# Point mutations in a nanobody designed against a Vibrio head-tail adaptor protein

The target is a head-tail adaptor protein from Vibrio, or possibly one domain of it.

Target sequence: MVNFGRMNHRVTFVKQTEQRNEFNEIERAYTDVMTRYAQVTNKSYSTTKDKAPIAQKVIEIRTRYTSKITDDLYVKWQQELYEIDSVVDFDHSKTSLMIVAVVRGKADD

Starting nanobody (VHH), numbered sequentially rather than by an antibody scheme: EVQLVESGGGLVQPGRSLTLSCAASGFTDSIRLLGWYRQAPGKQRELVAAIVAGVTLYADSVKGRFTISRDNAKNSIYLQMNSLRPEDTALYYCAARTRGPGRKNYWGQGTQVTVSS

Computed backbone of the complex, before any changes:
């Protein structure tokens, strides 16, 4: 059961494009696709030893269904950029989506 | 090239267990999604379980009954299926996806699981 009342984080889905600048150099740009309220859960794995956690920062995002969110997009959330690894509608009900995304860096302001 | 070959399917009675195996060849560090999908007759293929960036995901219908695991030494992934139900009857596919430029999806041929009295 999806609890939409817990969707209190604003996340922005963006599309990465490559363009050539005035010096004919490739630049990566991010174009907004949509901003949504979502439930966001930190899924970072925990350490098992004396070392600091081996952190590949992973978030799970649950939001209302839309066909506009696809696995070639990125997510800006809390000033970080995440690459979407999967977009899942487990039961094909078109009610909600679960999105798993992995941090790639800081989001541009 | 990544190739995926499933095995371990069969006919079992409700309540019993099966372990599916998926042998991968050409497996590389660029693979980001390793998972199991299933397709029952007349239905769409659905995700059952996956390992994404070290995080395991399960469909609600299999949580607590199925466990996905990976053995890097054998280049294999497994799906332990416990407490099988007739509604688990399906063709089960092993799947993988690369990351980076030119993302590619790879599918196995499938292995049949039939849960019936």
């Amino acid at each position: 059961m999806v609890n939409f009342g817990r969707m209190n984080h604003r996340v922005t889905f963006v599309k990465q494009t490559e363009q050539r600048n005035e010096f004919n150099e490739i630049e990566r740009a991010y174009t907004d696709v949509m901003t949504r309220y979502a439930q966001v859960t930190n899924k970072s794995y925990s350490t098992t030893k004396d070392k600091a956690p081996i952190a590949q920062k992973v978030i799970e995002i649950r939001t209302r269904y839309t066909s506009k969110i696809t696995d070639d997009l990125y997510v800006k959330w809390q000033q970080e950029l995440y690459e979407i690894d999967s977009v899942v509608d487990f039961d094909h009900s078109k009610t909600s989506l679960m999105i798993v995304a992995v941090v790639r860096g800081k989001a541009d302001d | 090239e990544v190739q995926l070959v499933e095995s371990g399917g069969g006919l079992v009675q409700p309540g019993r267990s099966l372990t599916l195996s998926c042998a991968a060849s050409g497996f590389t560090d660029s693979i980001r999604l390793l998972g199991w999908y299933r397709q029952a007759p007349g239905k769409q293929r659905e995700l059952v379980a996956a390992i994404v960036a070290g995080v395991t995901l399960y469909a609600d219908s299999v949580k607590g009954r199925f466990t996905i695991s990976r053995d890097n030494a054998k280049n294999s992934i497994y799906l332990q299926m416990n407490s099988l139900r007739p509604e688990d009857t399906a063709l089960y596919y092993c799947a993988a996806r690369t990351r980076g430029p030119g993302r590619k999806n790879y599918w196995g041929q499938g292995t049949q699981v039939t849960v019936s009295s």

All structures and outcomes below are computed rather than measured, and real binding may differ.

## Round 1: Arg32Lys

Taken alone, the Arg32Lys variant is predicted to bind less tightly than the starting nanobody, which serves as the template until a variant improves on it. The mutation keeps the positive charge at this CDR1 position but exchanges a broad guanidinium group for a compact amine. Neither sequence can be placed reliably on the target, so no contact accounts for the decline, and the mutation is set aside.

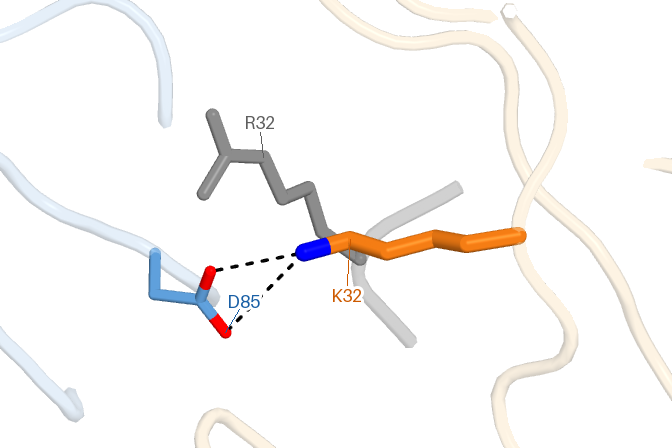
Arg32Lys near target Asp85, with the old binder laid onto the new pose, the old side chain in gray, the new one in orange and the target residue in blue. These views use one predicted model apiece and draw its polar contacts as dashes; only those that persist from model to model count as bonds in the text.

## Round 2: Ala53Val

Predicted affinity following Ala53Val is essentially unchanged. Valine adds two methyl groups to a small CDR2 side chain, but the binding mode is uncertain with either residue, and it is unclear what the extra bulk would meet. The template keeps alanine.

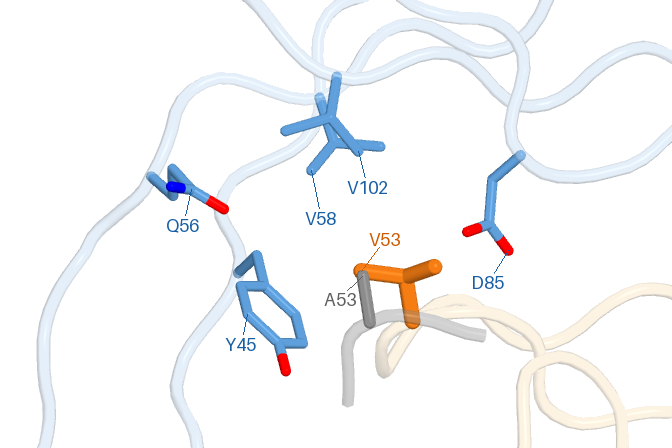
Ala53Val with target Tyr45, Gln56, Val58, Asp85 and Val102.

## Round 3: Arg97Tyr

Once Arg97Tyr is introduced, the modelled interaction with the target weakens. In CDR3, a flexible cation with several hydrogen-bond donors gives way to a neutral aromatic ring. Without a dependable pose before or after, the loss cannot be assigned to charge or to shape. Arg97 is retained.

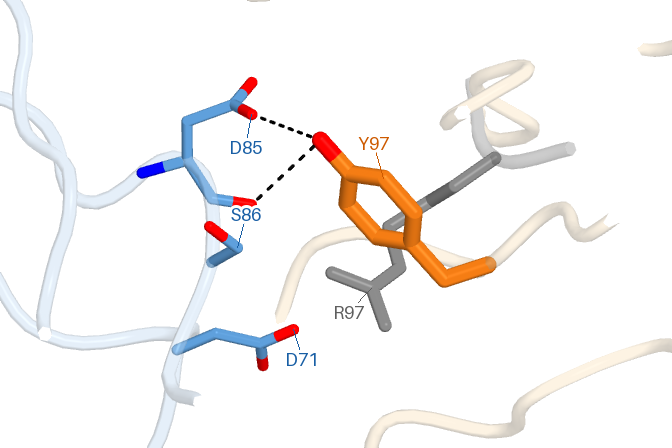
Arg97Tyr with target Asp71, Asp85 and Ser86.

## Round 4: Arg32His

On its own, Arg32His is expected to give looser binding than the template. Histidine is shorter than arginine and mostly uncharged at neutral pH, so this CDR1 position gives up both reach and charge. The placement of the nanobody remains unresolved, leaving the cause open, and the mutation is not kept.

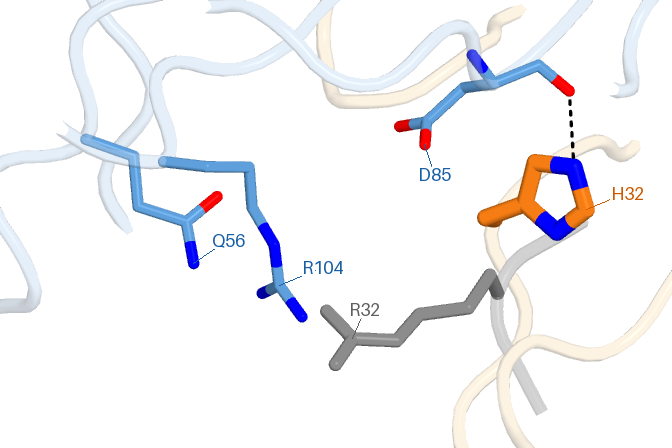
Arg32His with target Gln56, Asp85 and Arg104.

## Round 5: Arg99Phe

Computed affinity after Arg99Phe turns out lower. The mutation replaces a charged CDR3 side chain with a hydrophobic ring that can form neither salt bridges nor conventional hydrogen bonds. Neither version settles into a credible complex, so there are no contacts to compare. The starting sequence remains the template.

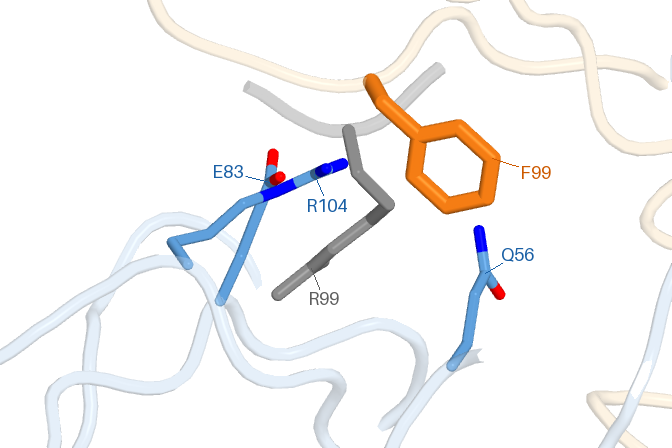
Arg99Phe with target Gln56, Glu83 and Arg104, the old binder laid onto the new pose.

## Round 6: Leu57Ile

With Leu57Ile in place, the interaction is predicted to weaken. The two residues match in size and are both hydrophobic, but isoleucine branches closer to the CDR2 backbone. Side-chain shape may therefore matter here, although both complexes are too uncertain to show how. Leucine stays.

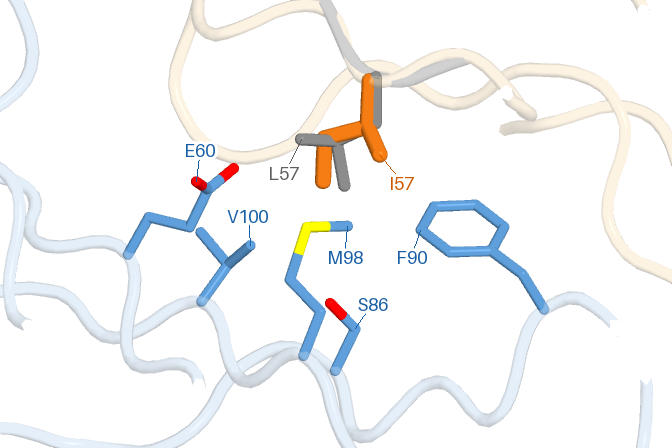
Leu57Ile with target Glu60, Ser86, Phe90, Met98 and Val100.

## Round 7: Arg99Lys

Taken alone, the Arg99Lys variant is predicted to bind far more tightly than the template. Whereas the arginine version has no well-defined position on the target, the lysine version adopts one. Lys99 in CDR3 forms a salt bridge with target Glu83, donates a hydrogen bond to the backbone of target Ile84, and lies against target Asp71 and Asp85.

This acidic patch suits a cation, yet charge alone cannot explain the gain, because arginine is also positive. A reasonable inference is that the compact ammonium group of lysine can reach both the carboxylate and the backbone carbonyl where a wider guanidinium fits poorly. The phenylalanine of round 5 could offer neither interaction. The Arg99Lys variant becomes the template.

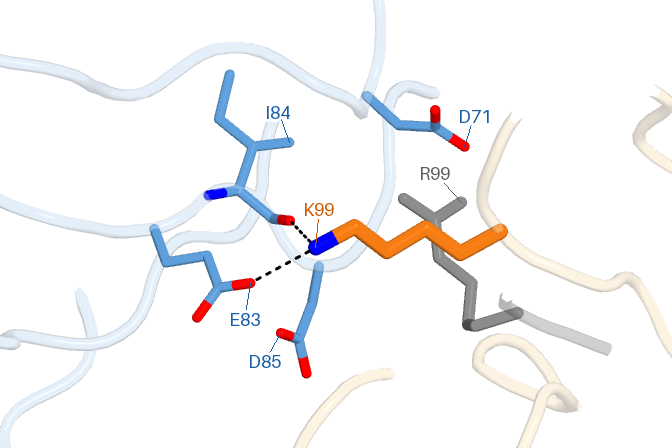
Arg99Lys with target Asp71, Glu83, Ile84 and Asp85, the old binder laid onto the new pose.

## Round 8: Ala53Val

Predicted affinity following Ala53Val, now made on the Lys99 template, turns out lower. Ala53 in CDR2 only grazes target Tyr45, Val58, Asp85, Val100 and Val102, whereas valine presses against Val58, Asp85 and Val102 of that group. Elsewhere, nanobody Arg97 loses its hydrogen bond to target Ser86.

Closer local contact thus comes with a cost in another loop, perhaps because the larger side chain shifts how the nanobody sits. The same mutation may have been neutral in round 2 because there was no settled interface to disturb. It is not carried forward.

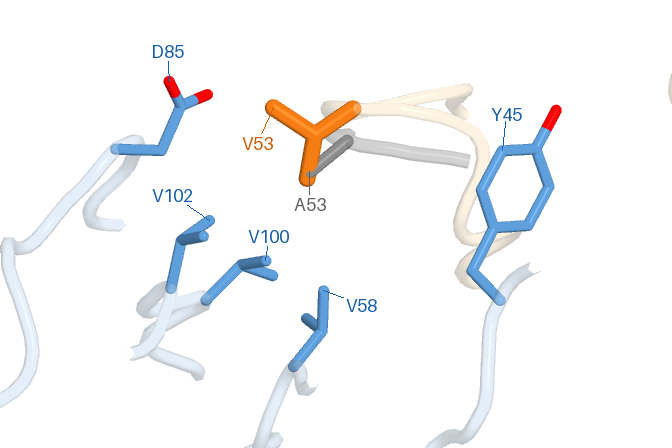
Ala53Val with target Tyr45, Val58, Asp85, Val100 and Val102.

## Round 9: Gly54Asn

Once Gly54Asn is introduced, the modelled interaction persists at about the same strength. Gly54 in CDR2 makes only glancing contact with target Tyr45, while asparagine rests against that residue and forms a hydrogen bond with it. The new bond may do little more than replace those that both groups would otherwise make with water. The template retains glycine.

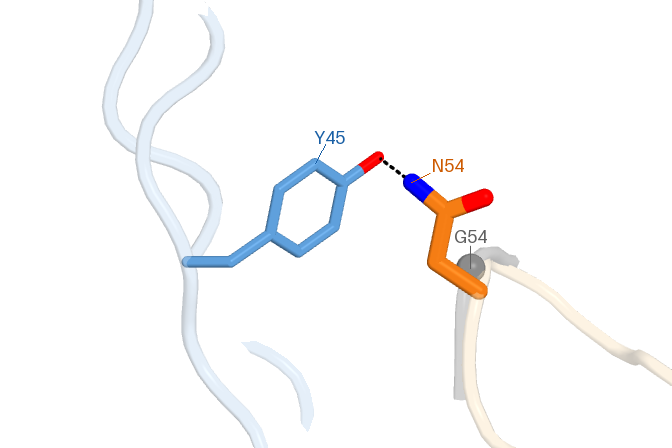
Gly54Asn with target Tyr45.

## Round 10: Ala59Ile

By itself, Ala59Ile is expected to leave binding about as tight as in the template. Ala59, at the end of CDR2, already sits against target Phe90, and isoleucine has the same partner. An aliphatic side chain is compatible with this aromatic ring, but a methyl group appears sufficient. The mutation is not adopted.

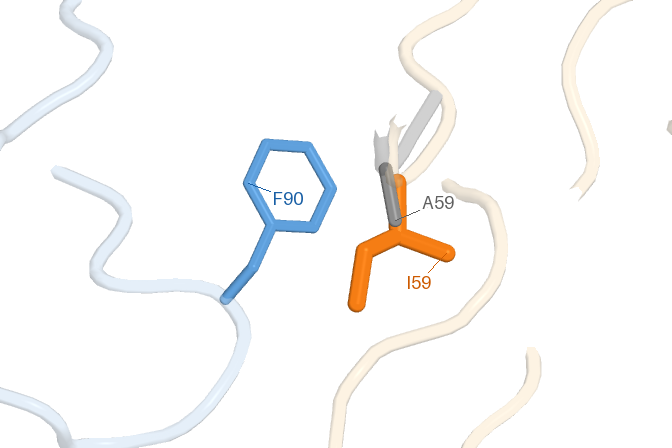
Ala59Ile with target Phe90.

## Round 11: Arg32Lys

Computed affinity following Arg32Lys, this time in the presence of Lys99, turns out higher. Both arginine and lysine at this CDR1 position lie against target Asp85, so the contacts do not themselves explain the gain. The slimmer cation may be easier to accommodate beside an aspartate that nanobody Lys99 also touches.

The same mutation is unfavorable in round 1, which suggests that its benefit depends on the binding mode that appears with Lys99. Arg32Lys/Arg99Lys becomes the template.

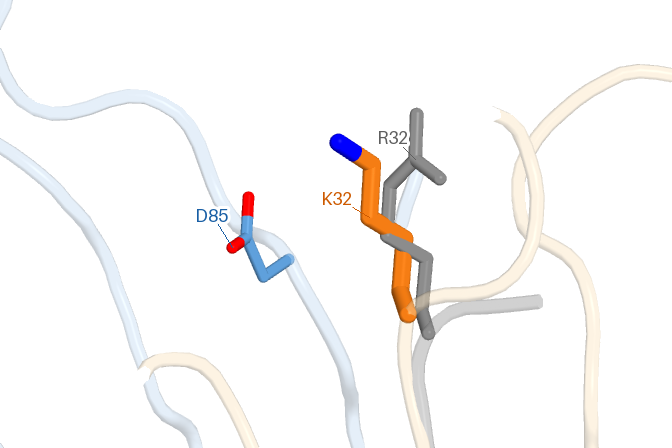
Arg32Lys with target Asp85.

## Round 12: Lys32Tyr

When Lys32Tyr is introduced, the predicted interaction weakens sharply. Lys32 lies alongside target Asp85, whereas the tyrosine variant can no longer be positioned with confidence. A bulky, neutral ring is plausibly a poor substitute for a flexible cation next to a carboxylate, in keeping with the decline seen for histidine on the starting sequence. Lys32 is retained.

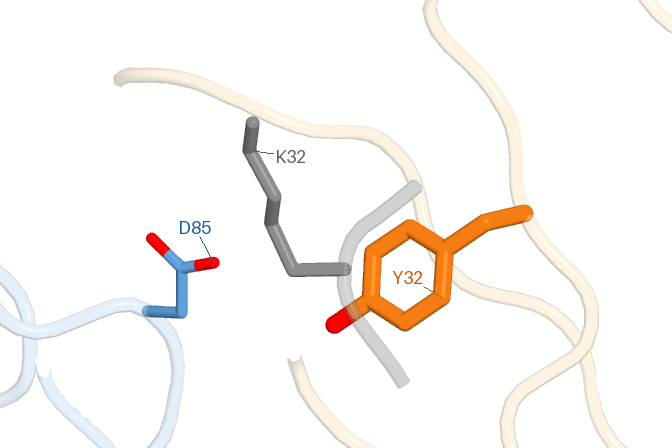
Lys32Tyr near target Asp85, with the variant laid onto the earlier design's pose.

## Round 13: Lys99Asn

Taken alone, the Lys99Asn variant is predicted to bind far less tightly than the template. In the template, Lys99 pairs with target Glu83, bonds to the backbone of target Ile84 and touches target Asp71 and Asp85. With asparagine, no reliable binding mode remains.

Asparagine can donate hydrogen bonds, but it is short and uncharged. Together with the results for arginine and phenylalanine, this suggests that the site needs positive charge, reach and a small terminal group at once. The template keeps Lys99.

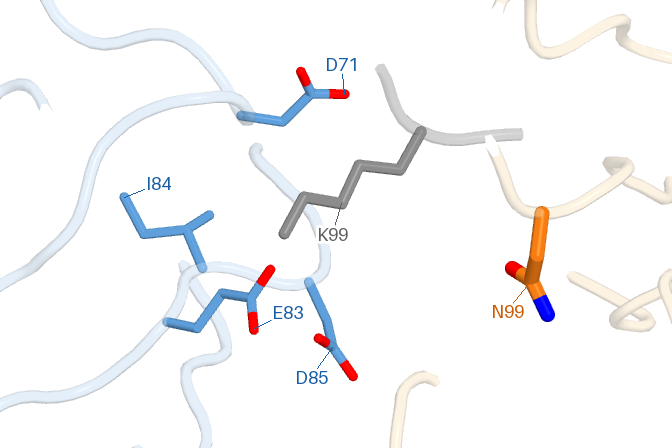
Lys99Asn with target Asp71, Glu83, Ile84 and Asp85, the variant laid onto the earlier design's pose.

## Round 14: Leu57Val

Modelled affinity after Leu57Val is lower. Leu57 in CDR2 contacts target Glu60, Phe90 and Val100. Valine keeps Phe90 and picks up target Met98, but gives up the other two partners. Nanobody Val55 also loses its contact with target Val100, and nanobody Glu46 no longer lies near the similarly charged target Asp91.

Any relief of that repulsion appears too small to offset the altered packing. Since isoleucine is also unfavorable in round 6, the position probably disfavors branching next to the backbone. Leu57 is kept.

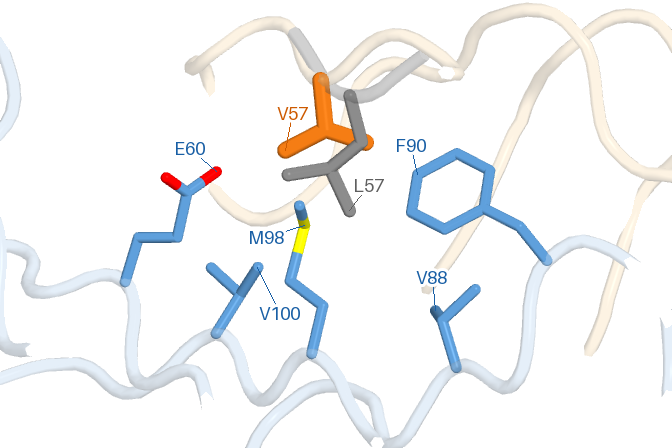
Leu57Val with target Glu60, Val88, Phe90, Met98 and Val100.

## Round 15: Ala53Ile

Once Ala53Ile is introduced, the computed interaction weakens greatly. In the current template, Ala53 rests on target Val58, while isoleucine instead meets target Asp85, Val100 and Val102. The hydrogen bond from nanobody Arg97 to target Ser86 is again lost.

In the nanobody framework, Leu47 gains a backbone-to-backbone hydrogen bond with target Phe90, and Glu46 moves away from target Asp91. Both changes look favorable in isolation, but their spread suggests that the larger residue displaces the nanobody at a net cost. The mutation is discarded.

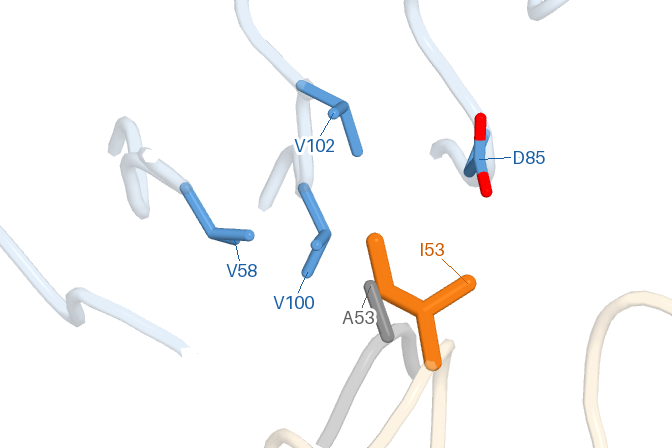
Ala53Ile with target Val58, Asp85, Val100 and Val102.

## Round 16: Ala53Leu

On its own, Ala53Leu is expected to give much looser binding than the template. Leucine preserves the contact that alanine makes with target Val58 and extends to target Tyr45, Asp85, Val100 and Val102. Nanobody Arg97 once more loses its hydrogen bond to target Ser86.

On templates carrying Lys99, valine, isoleucine and leucine all break this bond, and the two larger residues incur the larger penalties. Size, more than branching, is therefore the likely limit, even though the facing surface is largely hydrophobic. Ala53 stays.

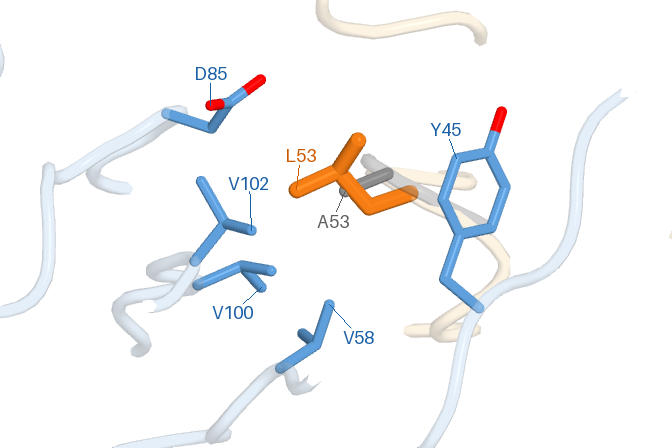
Ala53Leu with target Tyr45, Val58, Asp85, Val100 and Val102.

## Round 17: Leu33Asn

Predicted affinity following Leu33Asn turns out far lower. Leu33 in CDR1 only brushes target Ser86 and Val88, yet the asparagine variant has no trustworthy placement on the target. Such light contacts do not explain so large an effect. Leucine may instead support the neighboring binding loops through hydrophobic packing that a polar amide cannot supply. The template is unchanged.

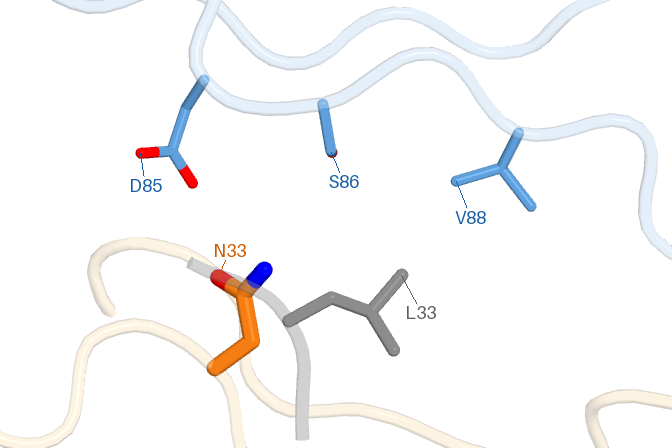
Leu33Asn with target Asp85, Ser86 and Val88.

## Round 18: Leu34Val

With Leu34Val introduced, the modelled interaction persists with little change in strength. Neither residue at this CDR1 position makes consistent contact with the target, which probably explains the tolerance. Nanobody Glu46 is no longer close to target Asp91, but separating these negative charges brings no evident benefit. The mutation is not carried forward.

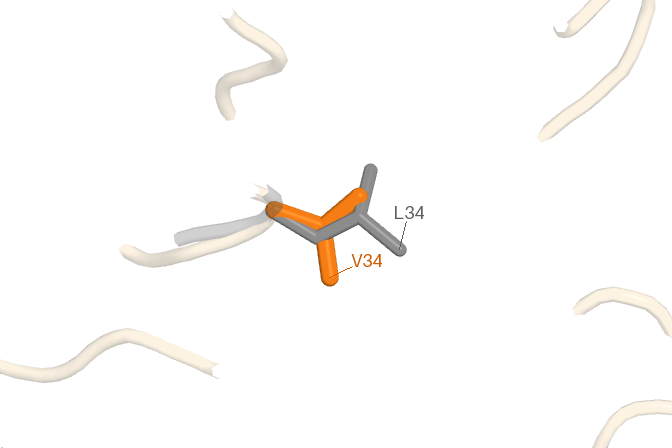
Leu34Val, with no target residue close enough to be drawn.

## Arg32Lys/Arg99Lys and the preferences of the target

The best design overall is Arg32Lys/Arg99Lys. It is predicted to bind far more tightly than the starting nanobody, and its interface is modelled with moderate confidence.

Final sequence: EVQLVESGGGLVQPGRSLTLSCAASGFTDSIKLLGWYRQAPGKQRELVAAIVAGVTLYADSVKGRFTISRDNAKNSIYLQMNSLRPEDTALYYCAARTKGPGRKNYWGQGTQVTVSS

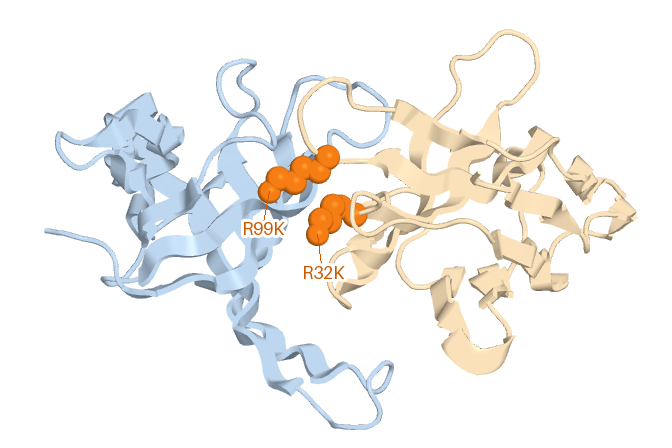
The whole final complex, with the target in pale blue, the nanobody in pale orange and the side chains introduced by Arg32Lys/Arg99Lys as orange spheres.

The predictions favor a binder that meets the acidic patch of target Asp71, Glu83 and Asp85 with slender cations. Lysine at nanobody position 99 is the clearest preference, being the only residue tried there that yields a defined complex. With it present, lysine at position 32, beside target Asp85, outperforms arginine. Nanobody Arg97 adds hydrogen bonds to target Ser86 and the backbone of target Val87, and every variant seen to lose the Ser86 bond has lower predicted affinity.

On the adjoining strands and loop, the favored side chains are aliphatic and closely matched in size. Nanobody position 53 does best with alanine, against target Val58, and position 57 with leucine, across target Glu60, Phe90 and Val100. Nanobody Leu33 is worth preserving despite its slight contact, while positions 34, 54 and 59 each accept the one substitution tried without gain.

Other contacts are not probed by mutation, so their contributions are unknown. Nanobody Leu47 covers target Val88 and Phe90, and nanobody Val52 and Val55 both meet target Val100. In the framework, nanobody Asp60 forms a salt bridge with target Arg62, and the backbone of nanobody Arg45 forms a hydrogen bond with target His92.

Within the nanobody, the predictions argue against neutral or aromatic replacements at positions 32, 97 and 99, arginine at 99, added bulk at 53, β-branched residues at 57 and a polar amide at 33. They favor preserving the CDR3 salt bridge and hydrogen bonds over enlarging CDR2 side chains to touch more of the target.